Mutating a minibinder against an N-acetyltransferase domain-containing protein

Target sequence: MTLRLAEVTAADFDAAIDLKVHPAQEHLVAPVVKSLAEAFVYPGIAWPRLIFDGDRLVGFLMAFLDIDFAGDGTGTDIRSGLWRLNIAAGEQGRGYGRFAVEAVAAEIRRRGGNRLTATWHSGEDGPERFYLRLGFRLTGEMSGDQVVGELALD

Starting binder sequence: SMKLSLKDLYKILEELNEQKSQVDPNDPDAEEEKNDYQILKKAVTKYTKEQYPGDKEVEKKIEKILSQ

In silico complex, binder last:
Amino acid sequence: MTLRLAEVTAADFDAAIDLKVHPAQEHLVAPVVKSLAEAFVYPGIAWPRLIFDGDRLVGFLMAFLDIDFAGDGTGTDIRSGLWRLNIAAGEQGRGYGRFAVEAVAAEIRRRGGNRLTATWHSGEDGPERFYLRLGFRLTGEMSGDQVVGELALD
Amino acid sequence: SMKLSLKDLYKILEELNEQKSQVDPNDPDAEEEKNDYQILKKAVTKYTKEQYPGDKEVEKKIEKILSQ
């Protein structure tokens, strides 16, 4: 298993937008084409990457970088974290989600950060078990109708 | 950074336009979702025109895509 991230380029574009999550998960994450469009709206914030296992495209992630979570312009609560995670249908349960979180954590550390934020819907059919198993802790905050979780780095 | 071709930018616009037209009008979030797609279409249009300034064929192609 040779897991790596790659930037989205013209060579991989068609494969990237054709990446489909399991139908049962379609309501949990935006399609890749929406995330790529968002990267043009938020070019200093959005950090999109393809996930490869050797030459096989297995997923897509998008991190967010240095967002003002206080929302008041004071710069007192700046966070980075995981915005989107799309794992191809049939590729789940192979450690790719863990790799994605670890890769985002590594980039946040490289930029001097010490925590990784994620938000999710807390229902039983959602991703909460995945994040808790990776060591995320609930902060008690809400972002819209989603709970906020945090993974300490270091 | 993303390095996409003009063909890919047109495809993004086509997909965004299609996704907006497929929003379920009975979904309680339908108006917000349609607004999101409209914002994204405008941003990708602006980016594409900035990469090809003054190119009338690009402008005509974008107008054709968005009018569908």

All structures here were computed, as was every verdict on whether a mutation helped, hurt or left binding unchanged; nothing was measured.

Step 1. S5K made predicted binding weaker than in the starting design. In the binder's N-terminal loop, S5 had only grazed the target's A10, and the longer lysine rested against it. That closer contact did not explain the loss. Serine just ahead of a helix often stabilizes the first turn, so it may have been doing a structural job. The starting design remained the parent sequence.

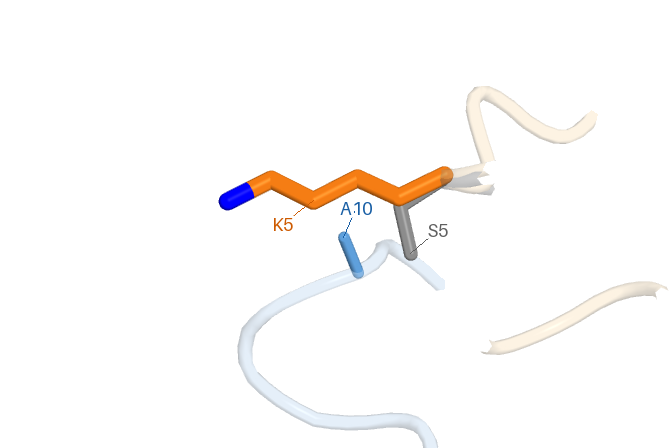
S5K beside the target's A10, with the old side chain in gray, the new one in orange and target residues in blue. Each close-up shows one of several predicted models, with close polar atoms joined by dashes; the text counts only contacts that most of the models share.

Step 2. With D36Y, predicted binding was much stronger. D36, in the binder's second helix, had formed a salt bridge with the target's K34. Tyrosine instead lay against both K34 and E38 and hydrogen-bonded to E38. Its ring can cover the nonpolar stems of those side chains while its hydroxyl meets a carboxylate, which probably outweighed the lost ion pair. Binder K3 also gained a backbone hydrogen bond to the target's V8, and binder A43 reached the target's F40. This variant became the parent sequence.

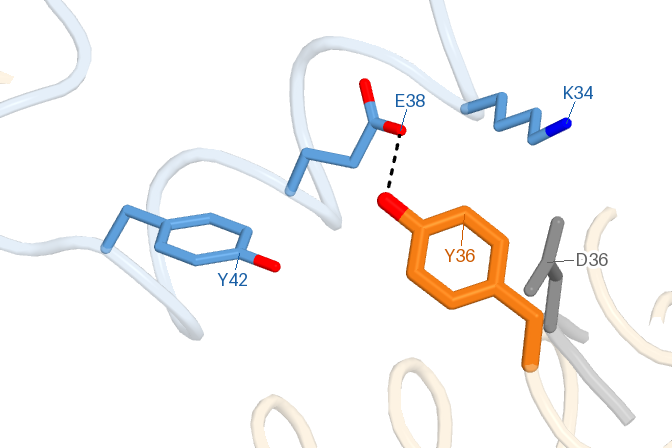
D36Y with the target's K34, E38 and Y42.

Step 3. The predicted effect of S5T/Y37E was strongly negative. In the parent sequence, binder S5 skimmed the target's A10, and Y37 in the second helix leaned on the target's K34. The variant could not be placed reliably on the target, so there were no new contacts to read. Losing the aromatic ring seemed the more drastic change, but this step could not separate the mutations. Both were dropped.

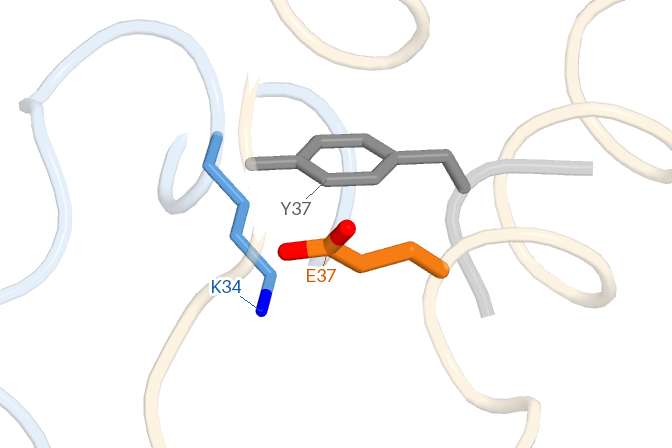
Y37E and the target's K34.

Step 4. L9Y was computed to be very unfavorable and was discarded. Leucine, in the binder's first helix, had made a hydrophobic contact with the target's F40, whereas with tyrosine the model settled on no dependable binding position. A larger, stiffer side chain with a polar tip may have fitted poorly in this nonpolar spot.

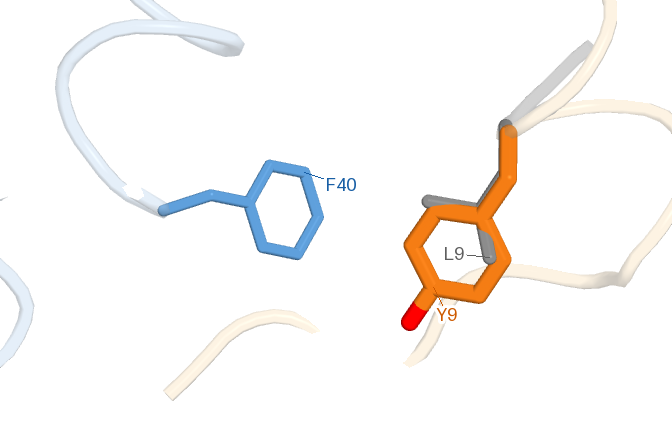
L9Y next to the target's F40.

Step 5. K3M left predicted binding much weaker, so lysine stayed. This residue in the binder's N-terminal loop made backbone hydrogen bonds to the target's V8 and A10, and methionine preserved them. The contacts therefore offered no explanation. One possibility was that the positive charge mattered near a target surface bearing acidic residues such as E7 and D14.

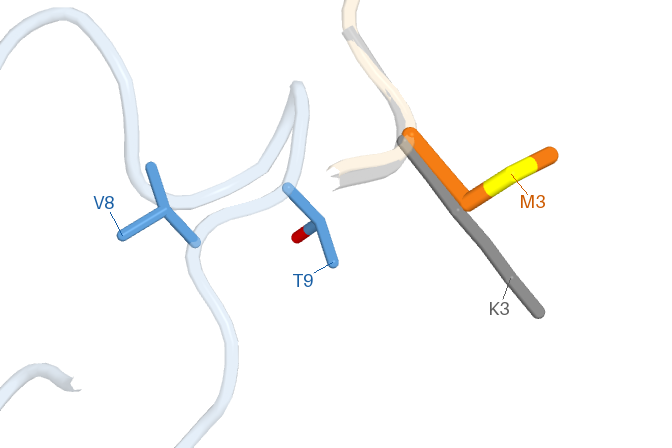
K3M with the target's V8 and T9.

Step 6. For Y37D, the predicted effect was large and negative. The binder's tyrosine had rested on the target's K34, and its replacement left the complex without a trustworthy arrangement. An acid near a lysine might look attractive on paper, but this single mutation, in line with step 3, suggested that the ring's broad surface was worth more than a possible charge pair. Y37 was retained.

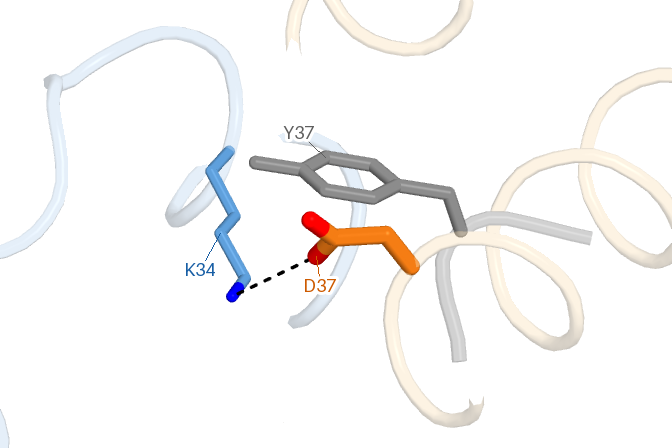
Y37D and the target's K34.

Step 7. D8I was computed to be highly unfavorable. D8, early in the binder's first helix, touched the target's F13 and sat close to the like-charged D14. Isoleucine would have removed that repulsion and offered F13 a greasier partner, yet the variant had no reliable docked position. Aspartate near a helix's N-terminus can stabilize it, which may have mattered more here. The parent sequence was unchanged.

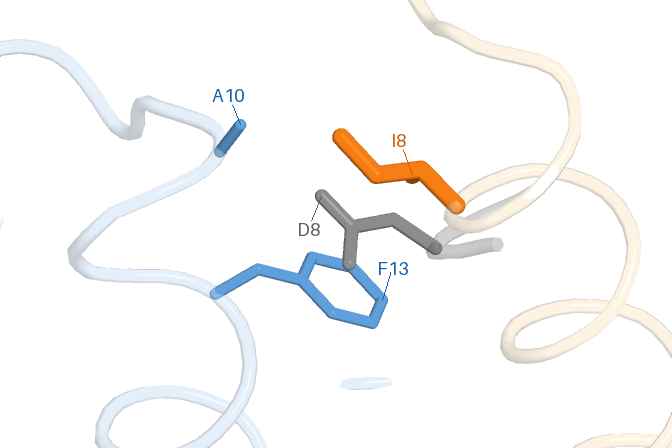
D8I with the target's A10 and F13.

Step 8. Predicted binding fell sharply with E33W, which was not kept. In the binder's second helix, glutamate and tryptophan alike only brushed the target's K34, so the big ring bought little. Elsewhere, binder I12 lost the target's V33, and binder L40 traded the target's K34 for V41. The added bulk may have shifted the helices, and losing a negative charge near K34 may also have hurt.

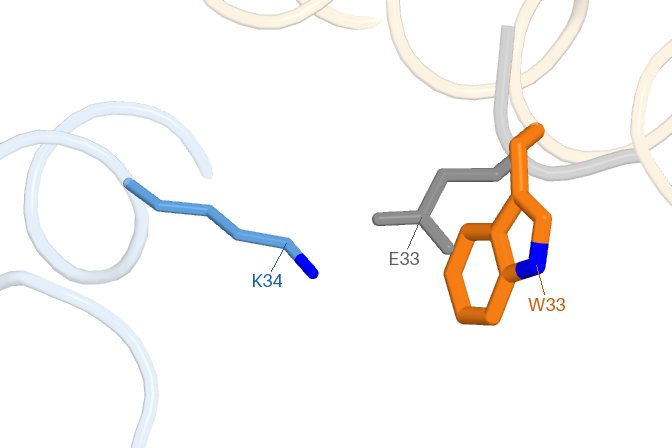
E33W near the target's K34.

Step 9. K3D had a strongly negative predicted effect. The binder's loop kept its backbone hydrogen bond to the target's A10 but lost the one to V8. Since methionine had fared badly with that bonding intact, the missing bond was unlikely to be the whole story. Both mutations removed a positive charge, which fitted a preference for lysine, and K3 stayed.

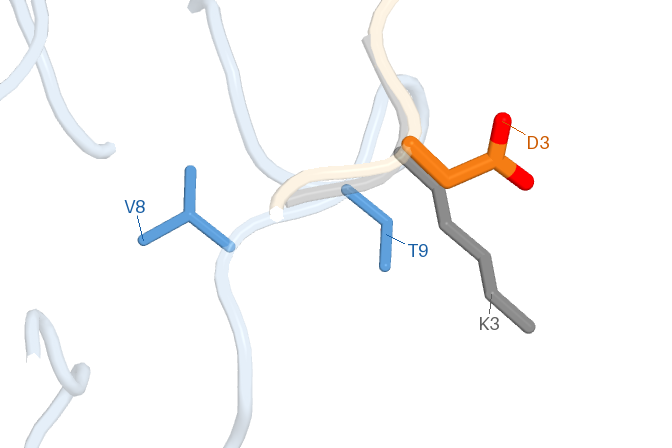
K3D with the target's V8 and T9.

Step 10. K20E made predicted binding stronger. Neither lysine nor glutamate at this position in the binder's first helix had a lasting contact with the target, so direct interactions could not account for the gain. The charge reversal may have acted through the binder's own stability or through longer-range electrostatics. K20E joined D36Y in the parent sequence.

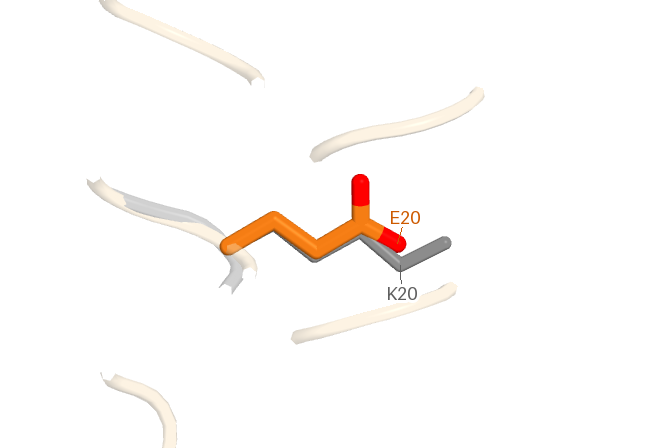
K20E, with no target residue close enough to be drawn.

Step 11. L9F/Y36D was computed to be unfavorable. At binder position 9, phenylalanine met the target's F40 as leucine had. At position 36, aspartate gave up the tyrosine's interactions with the target's E38 and only grazed K34. Binder K3 and L4 also lost their hold on the target's V8, and binder I12 slipped off the target's A37. Undoing step 2 was a plausible cause, although the contribution of L9F remained unknown. Neither mutation was carried forward.

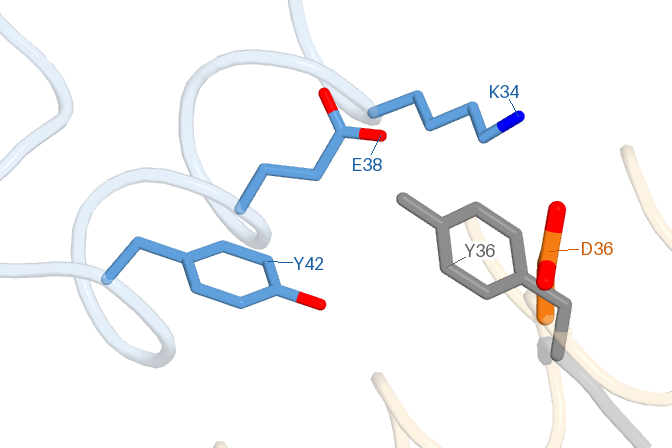
Y36D with the target's K34, E38 and Y42.

Step 12. With D8S, predicted binding was far weaker. The binder's serine still touched the target's F13 and removed the like-charge pairing with D14, but binder K3 lost its backbone hydrogen bond to the target's V8. A small polar residue had now fared badly here, as had a hydrophobic one. That pointed to a role for the aspartate itself, perhaps in setting up the junction between loop and helix, and D8 was kept.

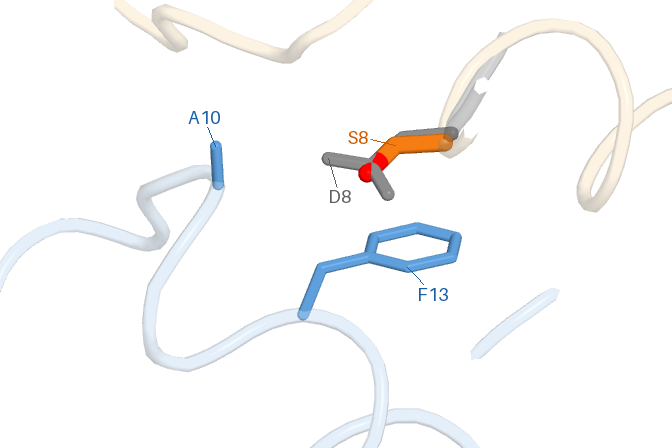
D8S with the target's A10 and F13.

Step 13. The predicted effect of Y47F/T48I was positive. Both positions lay in the binder's second helix. F47 rested against the target's F40 just as tyrosine had, while neither threonine nor isoleucine at 48 engaged the target consistently, so the contacts did not reveal the cause. Shedding the hydroxyl may have suited the nonpolar surface of F40, or isoleucine may have firmed up the binder's fold. Neither could be credited alone, and both entered the parent sequence.

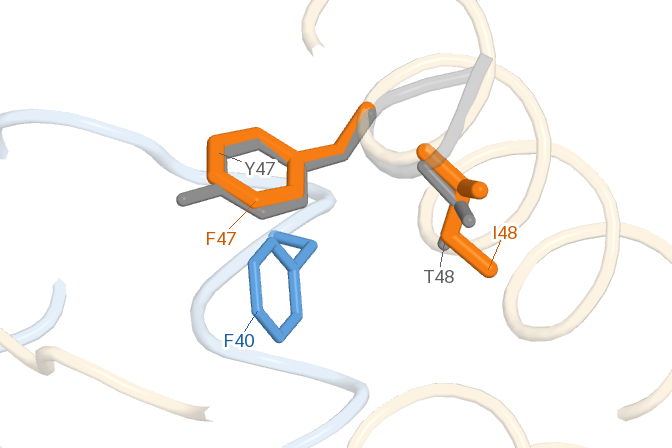
Y47F/T48I with the target's F40.

Step 14. S5Y/Y36Q weakened predicted binding greatly and was set aside. Tyrosine at binder position 5 lay against the target's A10, but glutamine at 36 lost the target's E38 and made only glancing contact with K34. Binder L40 picked up the target's V41, while the N-terminal loop loosened: M2 left the target's P48, and K3 and L4 let go of its V8. Either mutation could have been responsible, though glutamine clearly did not reproduce the contacts of Y36.

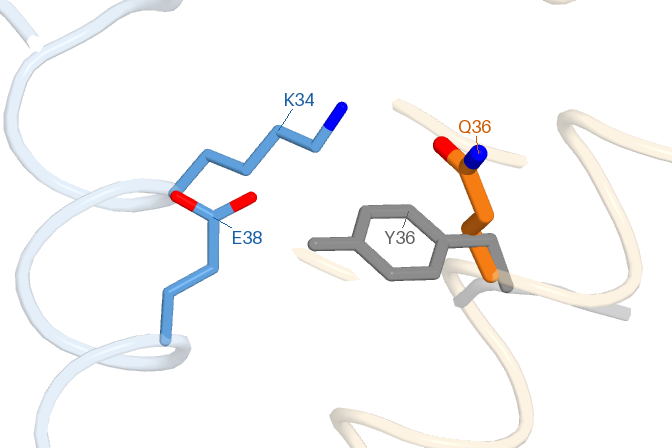
Y36Q with the target's K34 and E38.

Step 15. K3L/F47Y gave weaker predicted binding. Binder L3 preserved the backbone hydrogen bonds to the target's V8 and A10, and binder Y47 still met the target's F40, so the contacts left the decline unexplained. It was consistent with the earlier cost of replacing K3, with a preference for phenylalanine at 47, or with both. The parent sequence stood.

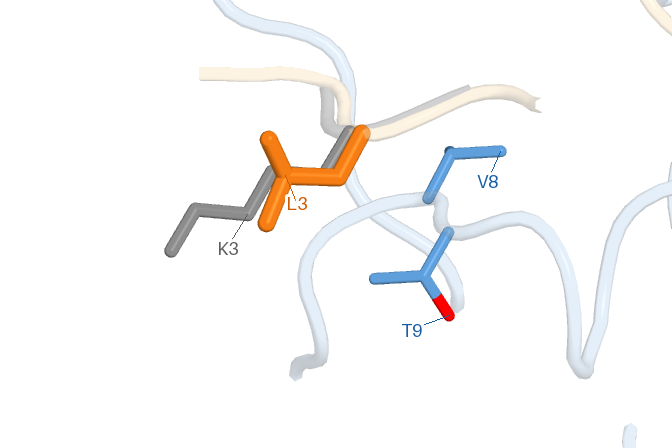
K3L with the target's V8 and T9.

Step 16. I12P/L40Y was computed to be very unfavorable and went no further. In the parent sequence, binder I12 fitted against the target's F13, V33 and A37, and binder L40 against its K34, A37 and E38. No credible complex emerged for the variant. Proline lacks the backbone NH needed within a helix, and tyrosine may have been too large for the space beside A37, so either could have disrupted the center of the interface.

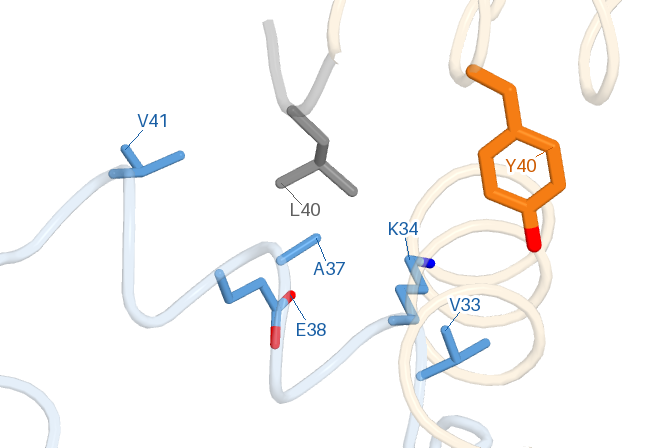
L40Y, with the variant laid onto the earlier design's pose, shown with the target's V33, K34, A37, E38 and V41.

Step 17. Predicted binding was much weaker with D8V/L9E. Binder V8 touched the target's A10 as well as F13, and binder E9 stayed against the target's F40. Elsewhere, binder K11 gained a salt bridge to the target's D14, binder M2 reached its A39, and binder E15 reached its I17. However, binder K3 lost its backbone bond to the target's V8, and binder L4 lost the target's V8 and T9. Removing D8 and putting a charge against a nonpolar ring were both plausible liabilities that the new contacts apparently could not offset. The variant was dropped.

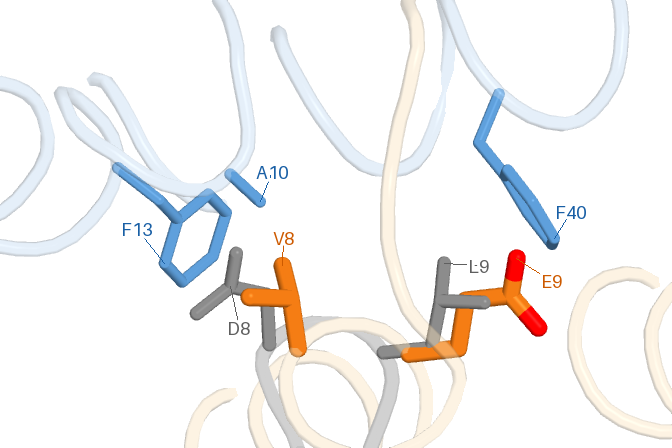
D8V/L9E with the target's A10, F13 and F40.

The best design overall was the parent sequence from step 13, carrying K20E/D36Y/Y47F/T48I. Its predicted binding was much stronger than that of the starting design, and its interface was modelled with confidence.

Final binder sequence: SMKLSLKDLYKILEELNEQESQVDPNDPDAEEEKNYYQILKKAVTKFIKEQYPGDKEVEKKIEKILSQ

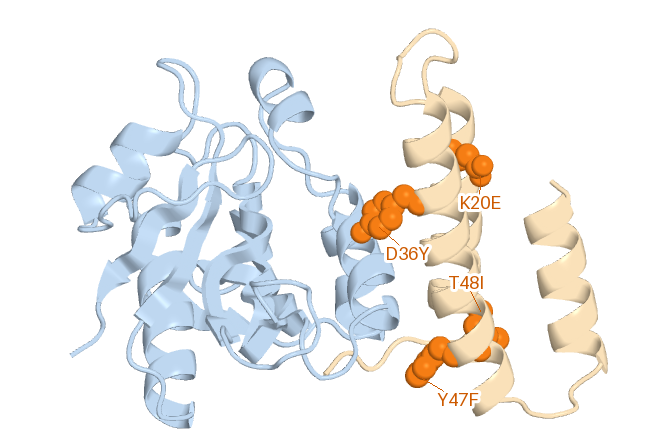
The whole final complex, with the target in pale blue, the binder in pale orange and side chains that differ from the start as orange spheres.

For this target, the predictions favored nonpolar coverage of the surface formed by its F13, V33, L36, A37, F40 and V41. The target's F40 was surrounded by binder M2, L4, L9, A43, V44 and F47, while binder I12, L16 and L40 covered the target's A37. Many of these were never varied, so their importance was inferred from the model. Leucine was preferred to tyrosine at position 9, and F47 was favored together with I48.

Around the target's K34 and E38, the predictions favored aromatic side chains: binder Y36 supplied both packing and a hydrogen bond, and Y37 lay against K34. At the other end, they favored an N-terminal loop hydrogen-bonded through its backbone to the target's V8 and A10, with binder K3, S5 and D8 left in place. Away from the interface, glutamate was preferred to lysine at binder position 20.

The changes to avoid, by these predictions, were acids in place of either of those tyrosines, tryptophan at binder position 33, and replacement of K3 or D8, even though D8 sat near a like charge. Proline at 12 and a charge at 9 were also suspect, although each was tried only alongside another mutation.